# Fitting a minibinder to a bacterial LysM domain-containing protein

How can a small protein grip a surface where aromatic rings lie among charges of both signs? This site on a bacterial LysM domain-containing protein mixes tryptophan and tyrosines with lysines and acidic side chains. A partner has to cover the greasy parts while giving polar groups a substitute for the water they lose.

Target: MSFKEKYNSLLTFAKDLGMRNTNVEEKTDALYIKGEVNTPYEKNIFWDKLKEIGGEAASDIKADISVLDNSIYHIHTVVKGETLSKIAKKYYDDANKYQIIFKANTDKLKNPDLIQIGQQLIIPKL

Starting binder, 63 residues: DEFERELEELRREFEKLPSRLYDYEFENAMFLYEENRDNPRYIRRLIRRLRRYLRETRRRLRQ

Backbone model:
Amino acid sequence: MSFKEKYNSLLTFAKDLGMRNTNVEEKTDALYIKGEVNTPYEKNIFWDKLKEIGGEAASDIKADISVLDNSIYHIHTVVKGETLSKIAKKYYDDANKYQIIFKANTDKLKNPDLIQIGQQLIIPKL
Amino acid sequence: DEFERELEELRREFEKLPSRLYDYEFENAMFLYEENRDNPRYIRRLIRRLRRYLRETRRRLRQ
Repeated sequence: MSFKEKYNSLLTFAKDLGMRNTNVEEKTDALYIKGEVNTPYEKNIFWDKLKEIGGEAASDIKADISVLDNSIYHIHTVVKGETLSKIAKKYYDDANKYQIIFKANTDKLKNPDLIQIGQQLIIPKL
Repeated sequence: DEFERELEELRREFEKLPSRLYDYEFENAMFLYEENRDNPRYIRRLIRRLRRYLRETRRRLRQ
């Protein structure tokens, strides 16, 4: 199995993330992939998928994923059943950090309880 | 070799960062190391950039 075949689901995942300017080169030692995503969170979930396929060492793949907007961590689209506390748990592993998200989104939110399905919320870097 | 030792030190320092927000930063940078293995001036600049990143990140996390 070639490196491209082994990592095919990663390449599909990258496309689904909206990765741009993607360059993929199979060399004798590894698959080399470059690309650009919008946010640091998207780079992290790309790397999560990469490690899922390649294992912790992942020595047969090298990736250089650049980030368009490195001033924030992510932009989160609210889905059914979410609260700011659940969103903070998702991105910060700490539900108590919901205030950080609220303070970054006061243009859209009058209080922390007023999130709506489909809203795009800035998730700041800590 | 000296670069390999310095990069291993950096890897360990990056692993100590306390937030998922900084996961994979070292691994992502190693693409450039692999592309430039025969260019010691480039590797020295890469190491300096990674050290700067660690310092700035640690400072921000303390604030």

Every structure and every effect on binding described here comes from computation, with no experiment behind it. Each variant alters the binder and is compared with the best design so far.

## R20E and D23L

Problem: What follows from R20E and D23L, both in the binder's loop?

Solution: The modelled interface deteriorates sharply, and no reliable pose emerges. R20 forms a salt bridge with target D48 and a backbone hydrogen bond to target N44, which D23 only grazes. Glutamate probably repels D48, though both changes may contribute.

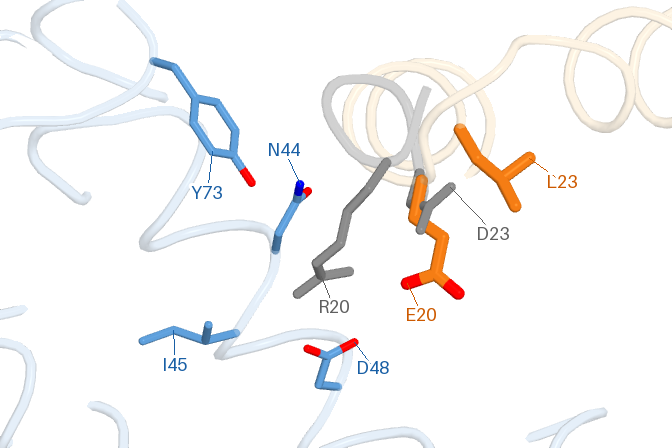
R20E and D23L laid onto the earlier pose near target N44 and D48, with old side chains gray, new ones orange and target residues blue. In every panel, a dashed line is a polar contact in that particular model; the description keeps to bonds found in a majority of the models.

## R20K and F31V

Problem: How does R20K fare alongside F31V in the binder's second helix?

Solution: The pair is predicted to be harmful, with an uncertain pose. Lysine keeps the charge but loses arginine's broad hydrogen-bonding tip. Valine is much smaller than F31, which lies against target Y32, K34, K62, A63 and D64. Either loss could matter.

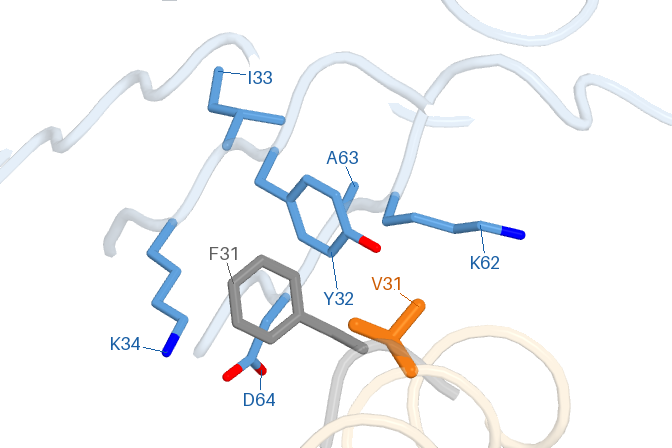
F31V beside target Y32, K34 and K62 to D64.

## S19L and E27D

Problem: What do S19L in the loop and E27D in the second helix do?

Solution: The modelled interface improves greatly, and both changes are carried forward. S19 has no lasting contact, whereas leucine meets target L126. The shorter D27 still rests against target W47 and adds a salt bridge with target K51. The gain could come from either contact or both.

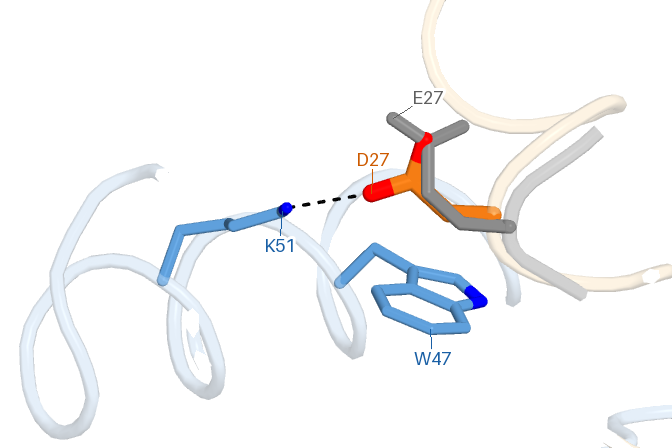
E27D beside target W47 and K51.

## L19W and N28H

Problem: What if L19W and N28H bring rings into the loop and second helix?

Solution: The modelled interaction gets much weaker, leaving the placement unresolved. L19 touches target L126, while N28 hydrogen-bonds to target W47 and the backbone of target I65. Either ring might be too bulky to preserve those contacts.

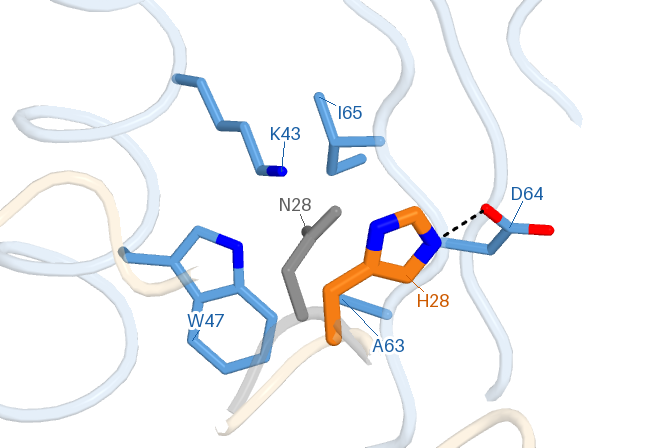
N28H near target W47, D64 and I65.

## R20L

Problem: What does R20L do by itself?

Solution: It is predicted to be very damaging, and the pose is unreliable. Leucine cannot form a salt bridge with target D48. This single change suggests that arginine's charge or reach matters.

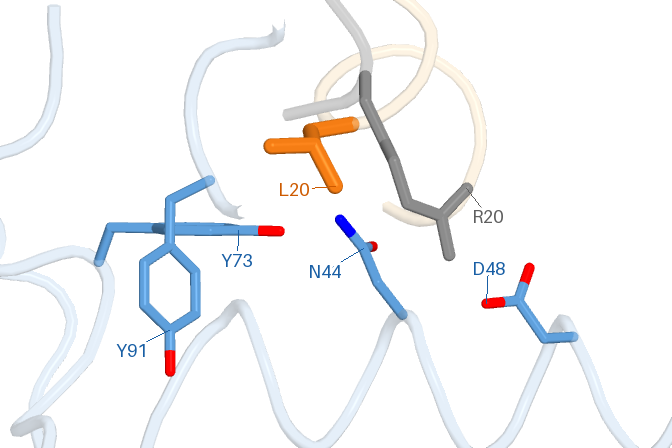
R20L laid onto the earlier pose near target N44 and D48.

## F31L and L32V

Problem: How do F31L and L32V, neighbours in the second helix, behave?

Solution: The modelled interface deteriorates markedly, with no dependable pose. F31 spreads across the target's strands, while L32 only brushes target D64. The lost ring is the likelier cause, although valine also suits helices poorly.

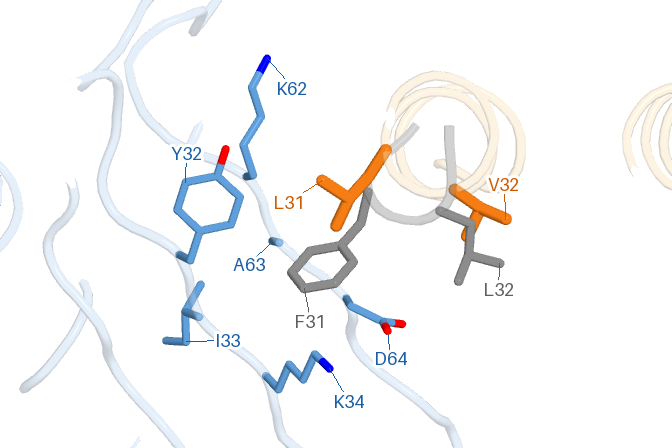
F31L and L32V near target Y32, K34 and K62 to D64.

## L21Q

Problem: What happens when L21Q puts an amide in the loop?

Solution: The change is predicted to be advantageous and is kept. Like leucine, glutamine touches target Y73 and L126, but it also reaches target K125 and hydrogen-bonds to the L126 backbone. Its polar tip seems to suit this end of the target chain.

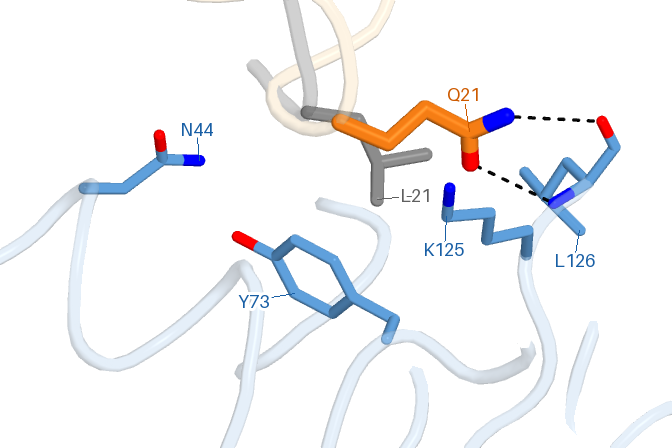
L21Q beside target Y73, K125 and L126.

## E25F and E34Y

Problem: What comes of making two helix glutamates aromatic with E25F and E34Y?

Solution: The modelled interaction gets far weaker, and the pose is in doubt. E25 pairs its charge with target K43, and E34 leans on target K62. Losing the salt bridge is a plausible cause, but the changes are not separated.

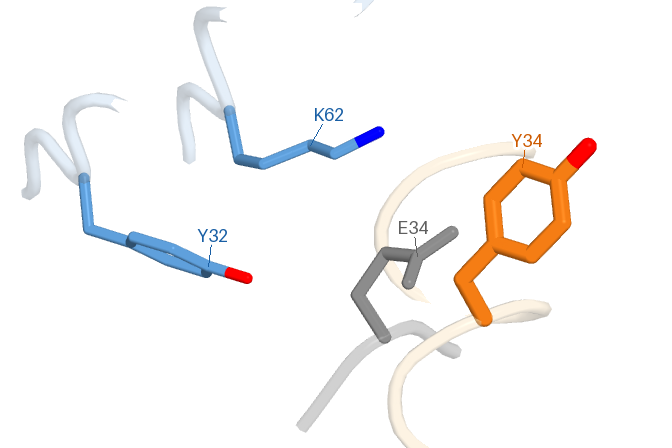
E34Y near target Y32 and K62.

## D23E and E25F

Problem: And if E25F comes with D23E in the loop?

Solution: This combination is predicted to be very harmful, with no trustworthy placement. Both original residues engage target K43, D23 through a backbone hydrogen bond and E25 through charge. Since D23E keeps its acid, suspicion falls more on E25F.

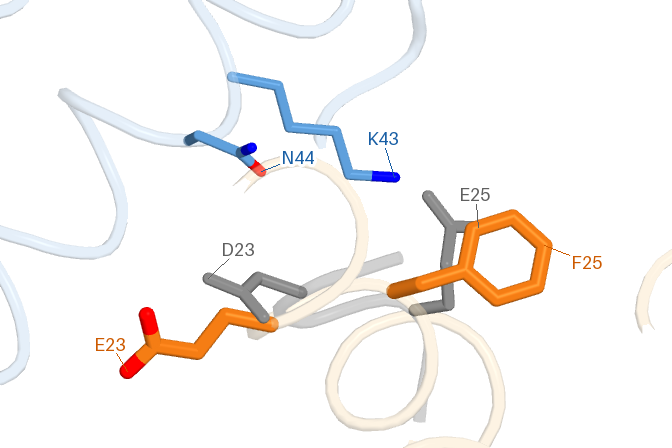
D23E and E25F near target K43 and N44.

## D23Y

Problem: What is the effect of D23Y alone?

Solution: The modelled interface deteriorates severely. The backbone hydrogen bond to target K43 goes, and tyrosine only skims target E56. Binder N28 gains contact with K43, but L19, R20 and Q21 lose contacts with target L126, N44 and Y73, respectively. The ring apparently unsettles the loop.

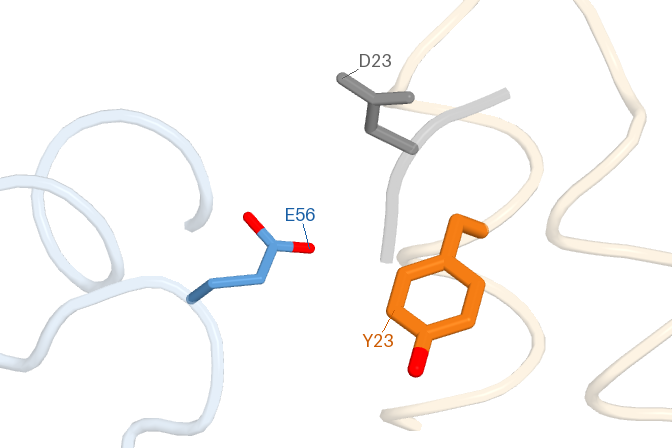
D23Y near target E56, with the old binder laid onto the new pose.

## N28E

Problem: What happens when N28E trades an amide for an acid?

Solution: The modelled interaction gets much weaker, and the pose is unresolved. Asparagine can both donate and accept hydrogen bonds, which probably suits its place between target W47 and the I65 backbone. Glutamate is longer, its carboxylate only accepts, and target D64 is close by.

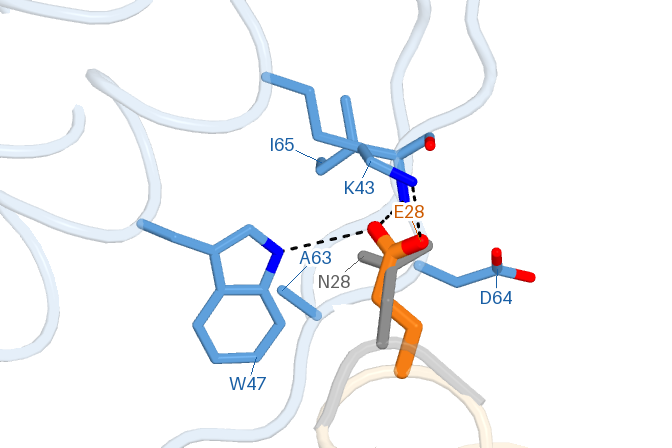
N28E near target W47, D64 and I65.

## D23E and L32S

Problem: How does D23E fare with L32S?

Solution: The pair is predicted to be tolerated, without gain, and is not kept. S32, like leucine, only grazes target D64. E23 loses the bond to target K43 and approaches the like-charged target E56. Binder R20 trades its bonds to target N44 and D48 for a salt bridge with E56, and L19 leaves target L126. Binder Q21 and N28 gain contacts with N44 and K43, so gains and losses may cancel.

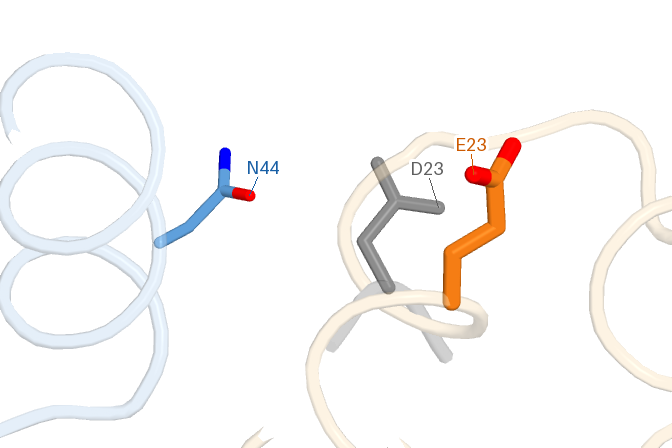
D23E near target N44.

## F31Y

Problem: What does one added hydroxyl, F31Y, do?

Solution: It is predicted to be highly damaging, with no credible pose. F31 fits among target Y32, K34 and K62 to D64, where a hydroxyl may find neither room nor a partner.

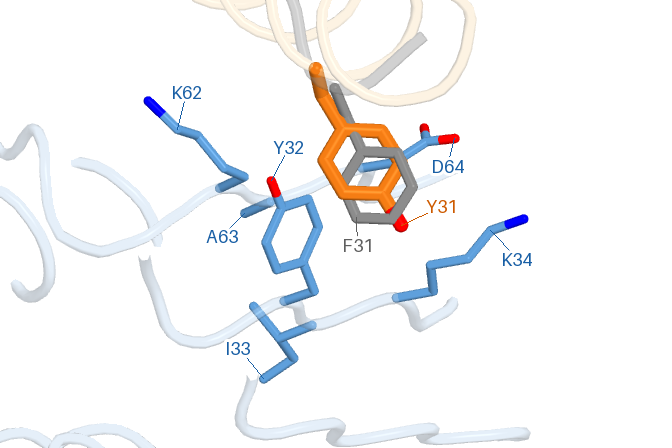
F31Y laid onto the earlier pose near target Y32, K34 and K62 to D64.

## E25L and E34Y

Problem: What results from E25L together with E34Y?

Solution: The modelled interface deteriorates greatly, and the placement is uncertain. Tyrosine replaces the glutamate against target K62, and leucine cannot pair with target K43. Every variant lacking E25 has fared badly, though each carries a second change.

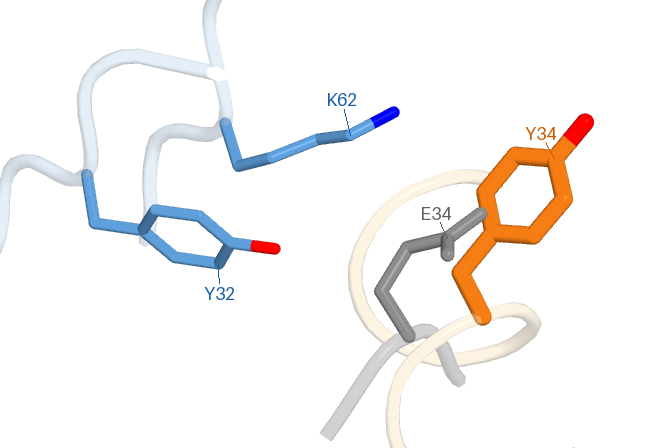
E34Y near target Y32 and K62.

## F31L

Problem: What does F31L do on its own?

Solution: The modelled interaction gets far weaker, without a dependable pose, so this change needs no help from L32V to do harm. Leucine is hydrophobic but lacks a flat face. Taken with F31Y, this suggests that the patch around target Y32 and A63 selects for phenylalanine's shape.

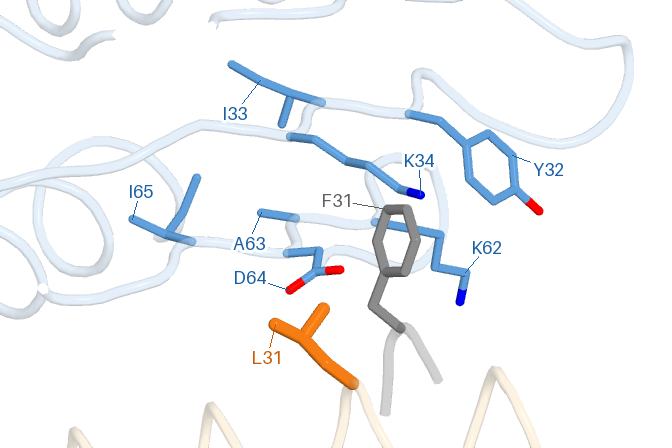
F31L near target Y32, K34 and K62 to I65.

## L19I and N28E

Problem: How does L19I combine with N28E?

Solution: The pair is predicted to be very harmful. Isoleucine hardly reaches target L126. E28 keeps the bond to the target I65 backbone and gains a salt bridge with target K43, but loses target W47 and sits near the negative target D64. Binder E34 also leaves target K62. The new bridge apparently cannot repay these costs.

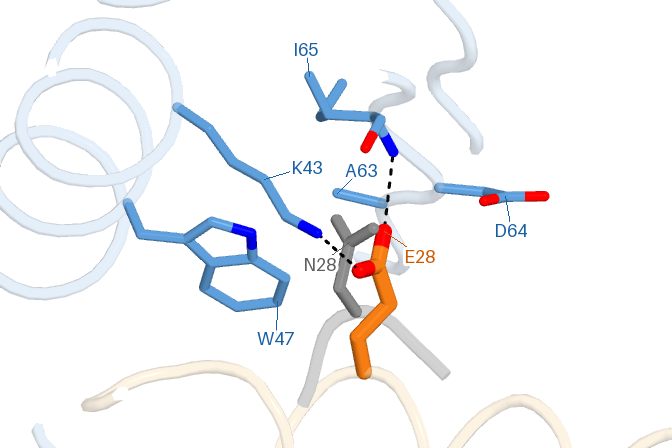
N28E among target K43, W47, D64 and I65.

## L19S and N28E

Problem: What about L19S with N28E?

Solution: The modelled interface deteriorates steeply, and the binder shifts. Serine only brushes target Y91, Y92 and L126. E28 pairs with target K43 and touches target W47, but both of asparagine's hydrogen bonds are gone. Binder Y24 slides from target W47 and D48 toward P40 and K43. N28E is harmful alone, so serine's share is unclear.

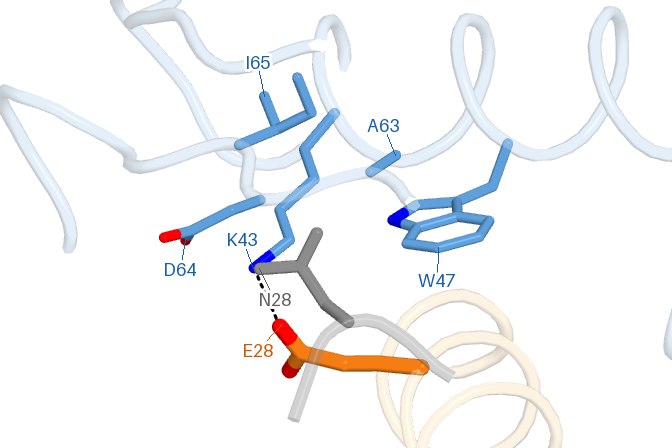
N28E near target K43, W47 and I65.

## L32S and E34Y

Problem: What follows from L32S and E34Y in the second helix?

Solution: The modelled interaction gets stronger, and both changes are kept. S32 has no lasting target contact, while Y34 retains target K62 and adds target Y32. This comes despite binder R11 nearing the like-charged target K51 and binder N28 losing its packing against target I65. Aromatic contact may explain the gain, though neither change is isolated. The earlier losses with E34Y now point more firmly to position 25.

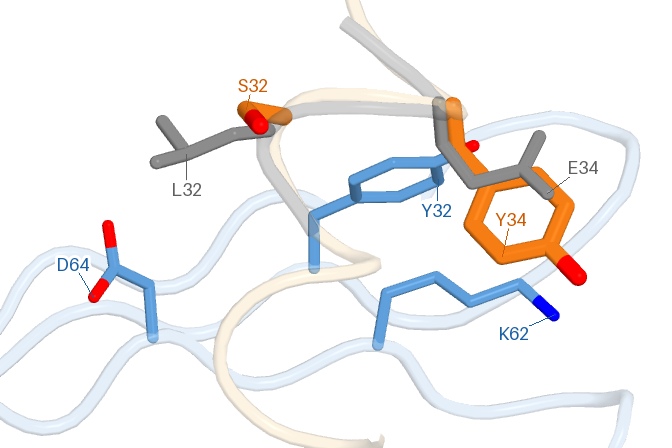
E34Y and L32S near target Y32, K62 and D64.

## Q21L and N28V

Problem: What happens when Q21L and N28V replace two amides with hydrocarbons?

Solution: The result is predicted to be severely damaging, with an unreliable pose. These side chains cannot reproduce the hydrogen bonds of Q21 to the target L126 backbone, or of N28 to target W47 and the I65 backbone. Both losses probably contribute.

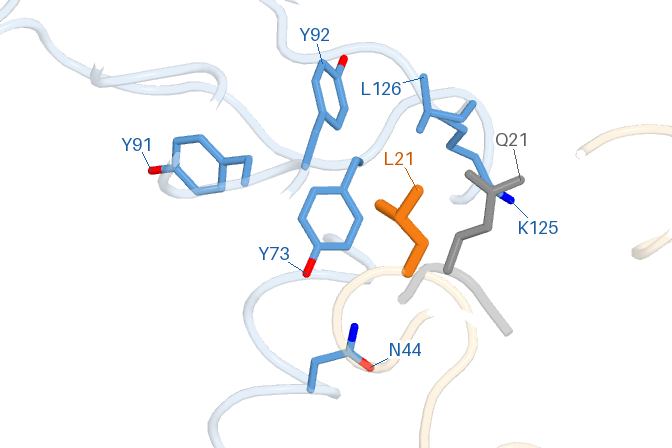
Q21L near target Y73, K125 and L126.

## What this target wants

The best design overall carries S19L, L21Q, E27D, L32S and E34Y. Its modelled interface is confidently placed and much improved over the start.

Final binder: DEFERELEELRREFEKLPLRQYDYEFDNAMFSYYENRDNPRYIRRLIRRLRRYLRETRRRLRQ

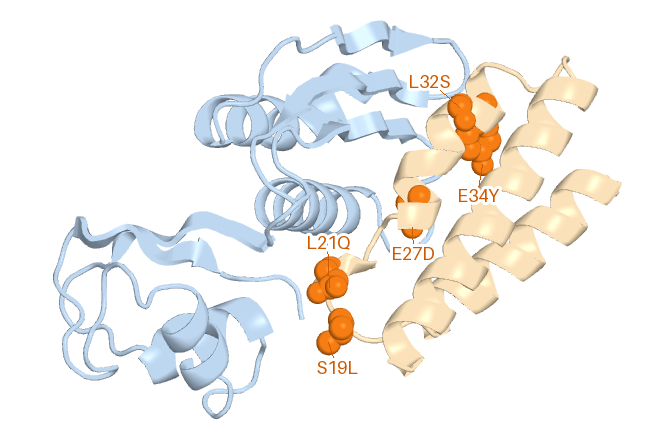
The final complex, with the target pale blue, the binder pale orange and side chains that differ from the start as orange spheres.

In the binder's loop, the predictions favor arginine at 20 for target D48 and glutamine at 21 for the target L126 backbone. Leucine at 19 also meets L126, though its benefit is never isolated. Position 23 appears to suit an acid better than a ring. Y24, never varied, covers target N44, W47, D48 and K51.

In the second helix, single changes support asparagine at 28, bonding to target W47 and I65, and phenylalanine at 31, lying across the target's strands. Paired changes suggest glutamate at 25 for target K43, aspartate at 27 for target K51, and tyrosine at 34 against target Y32 and K62. Serine is acceptable at 32.

The predictions argue against removing the charge at 20 or 25, putting an acid at 28, or reshaping the ring at 31. They favor hydrophobic groups where these add contact while leaving the main hydrogen bonds and salt bridges in place.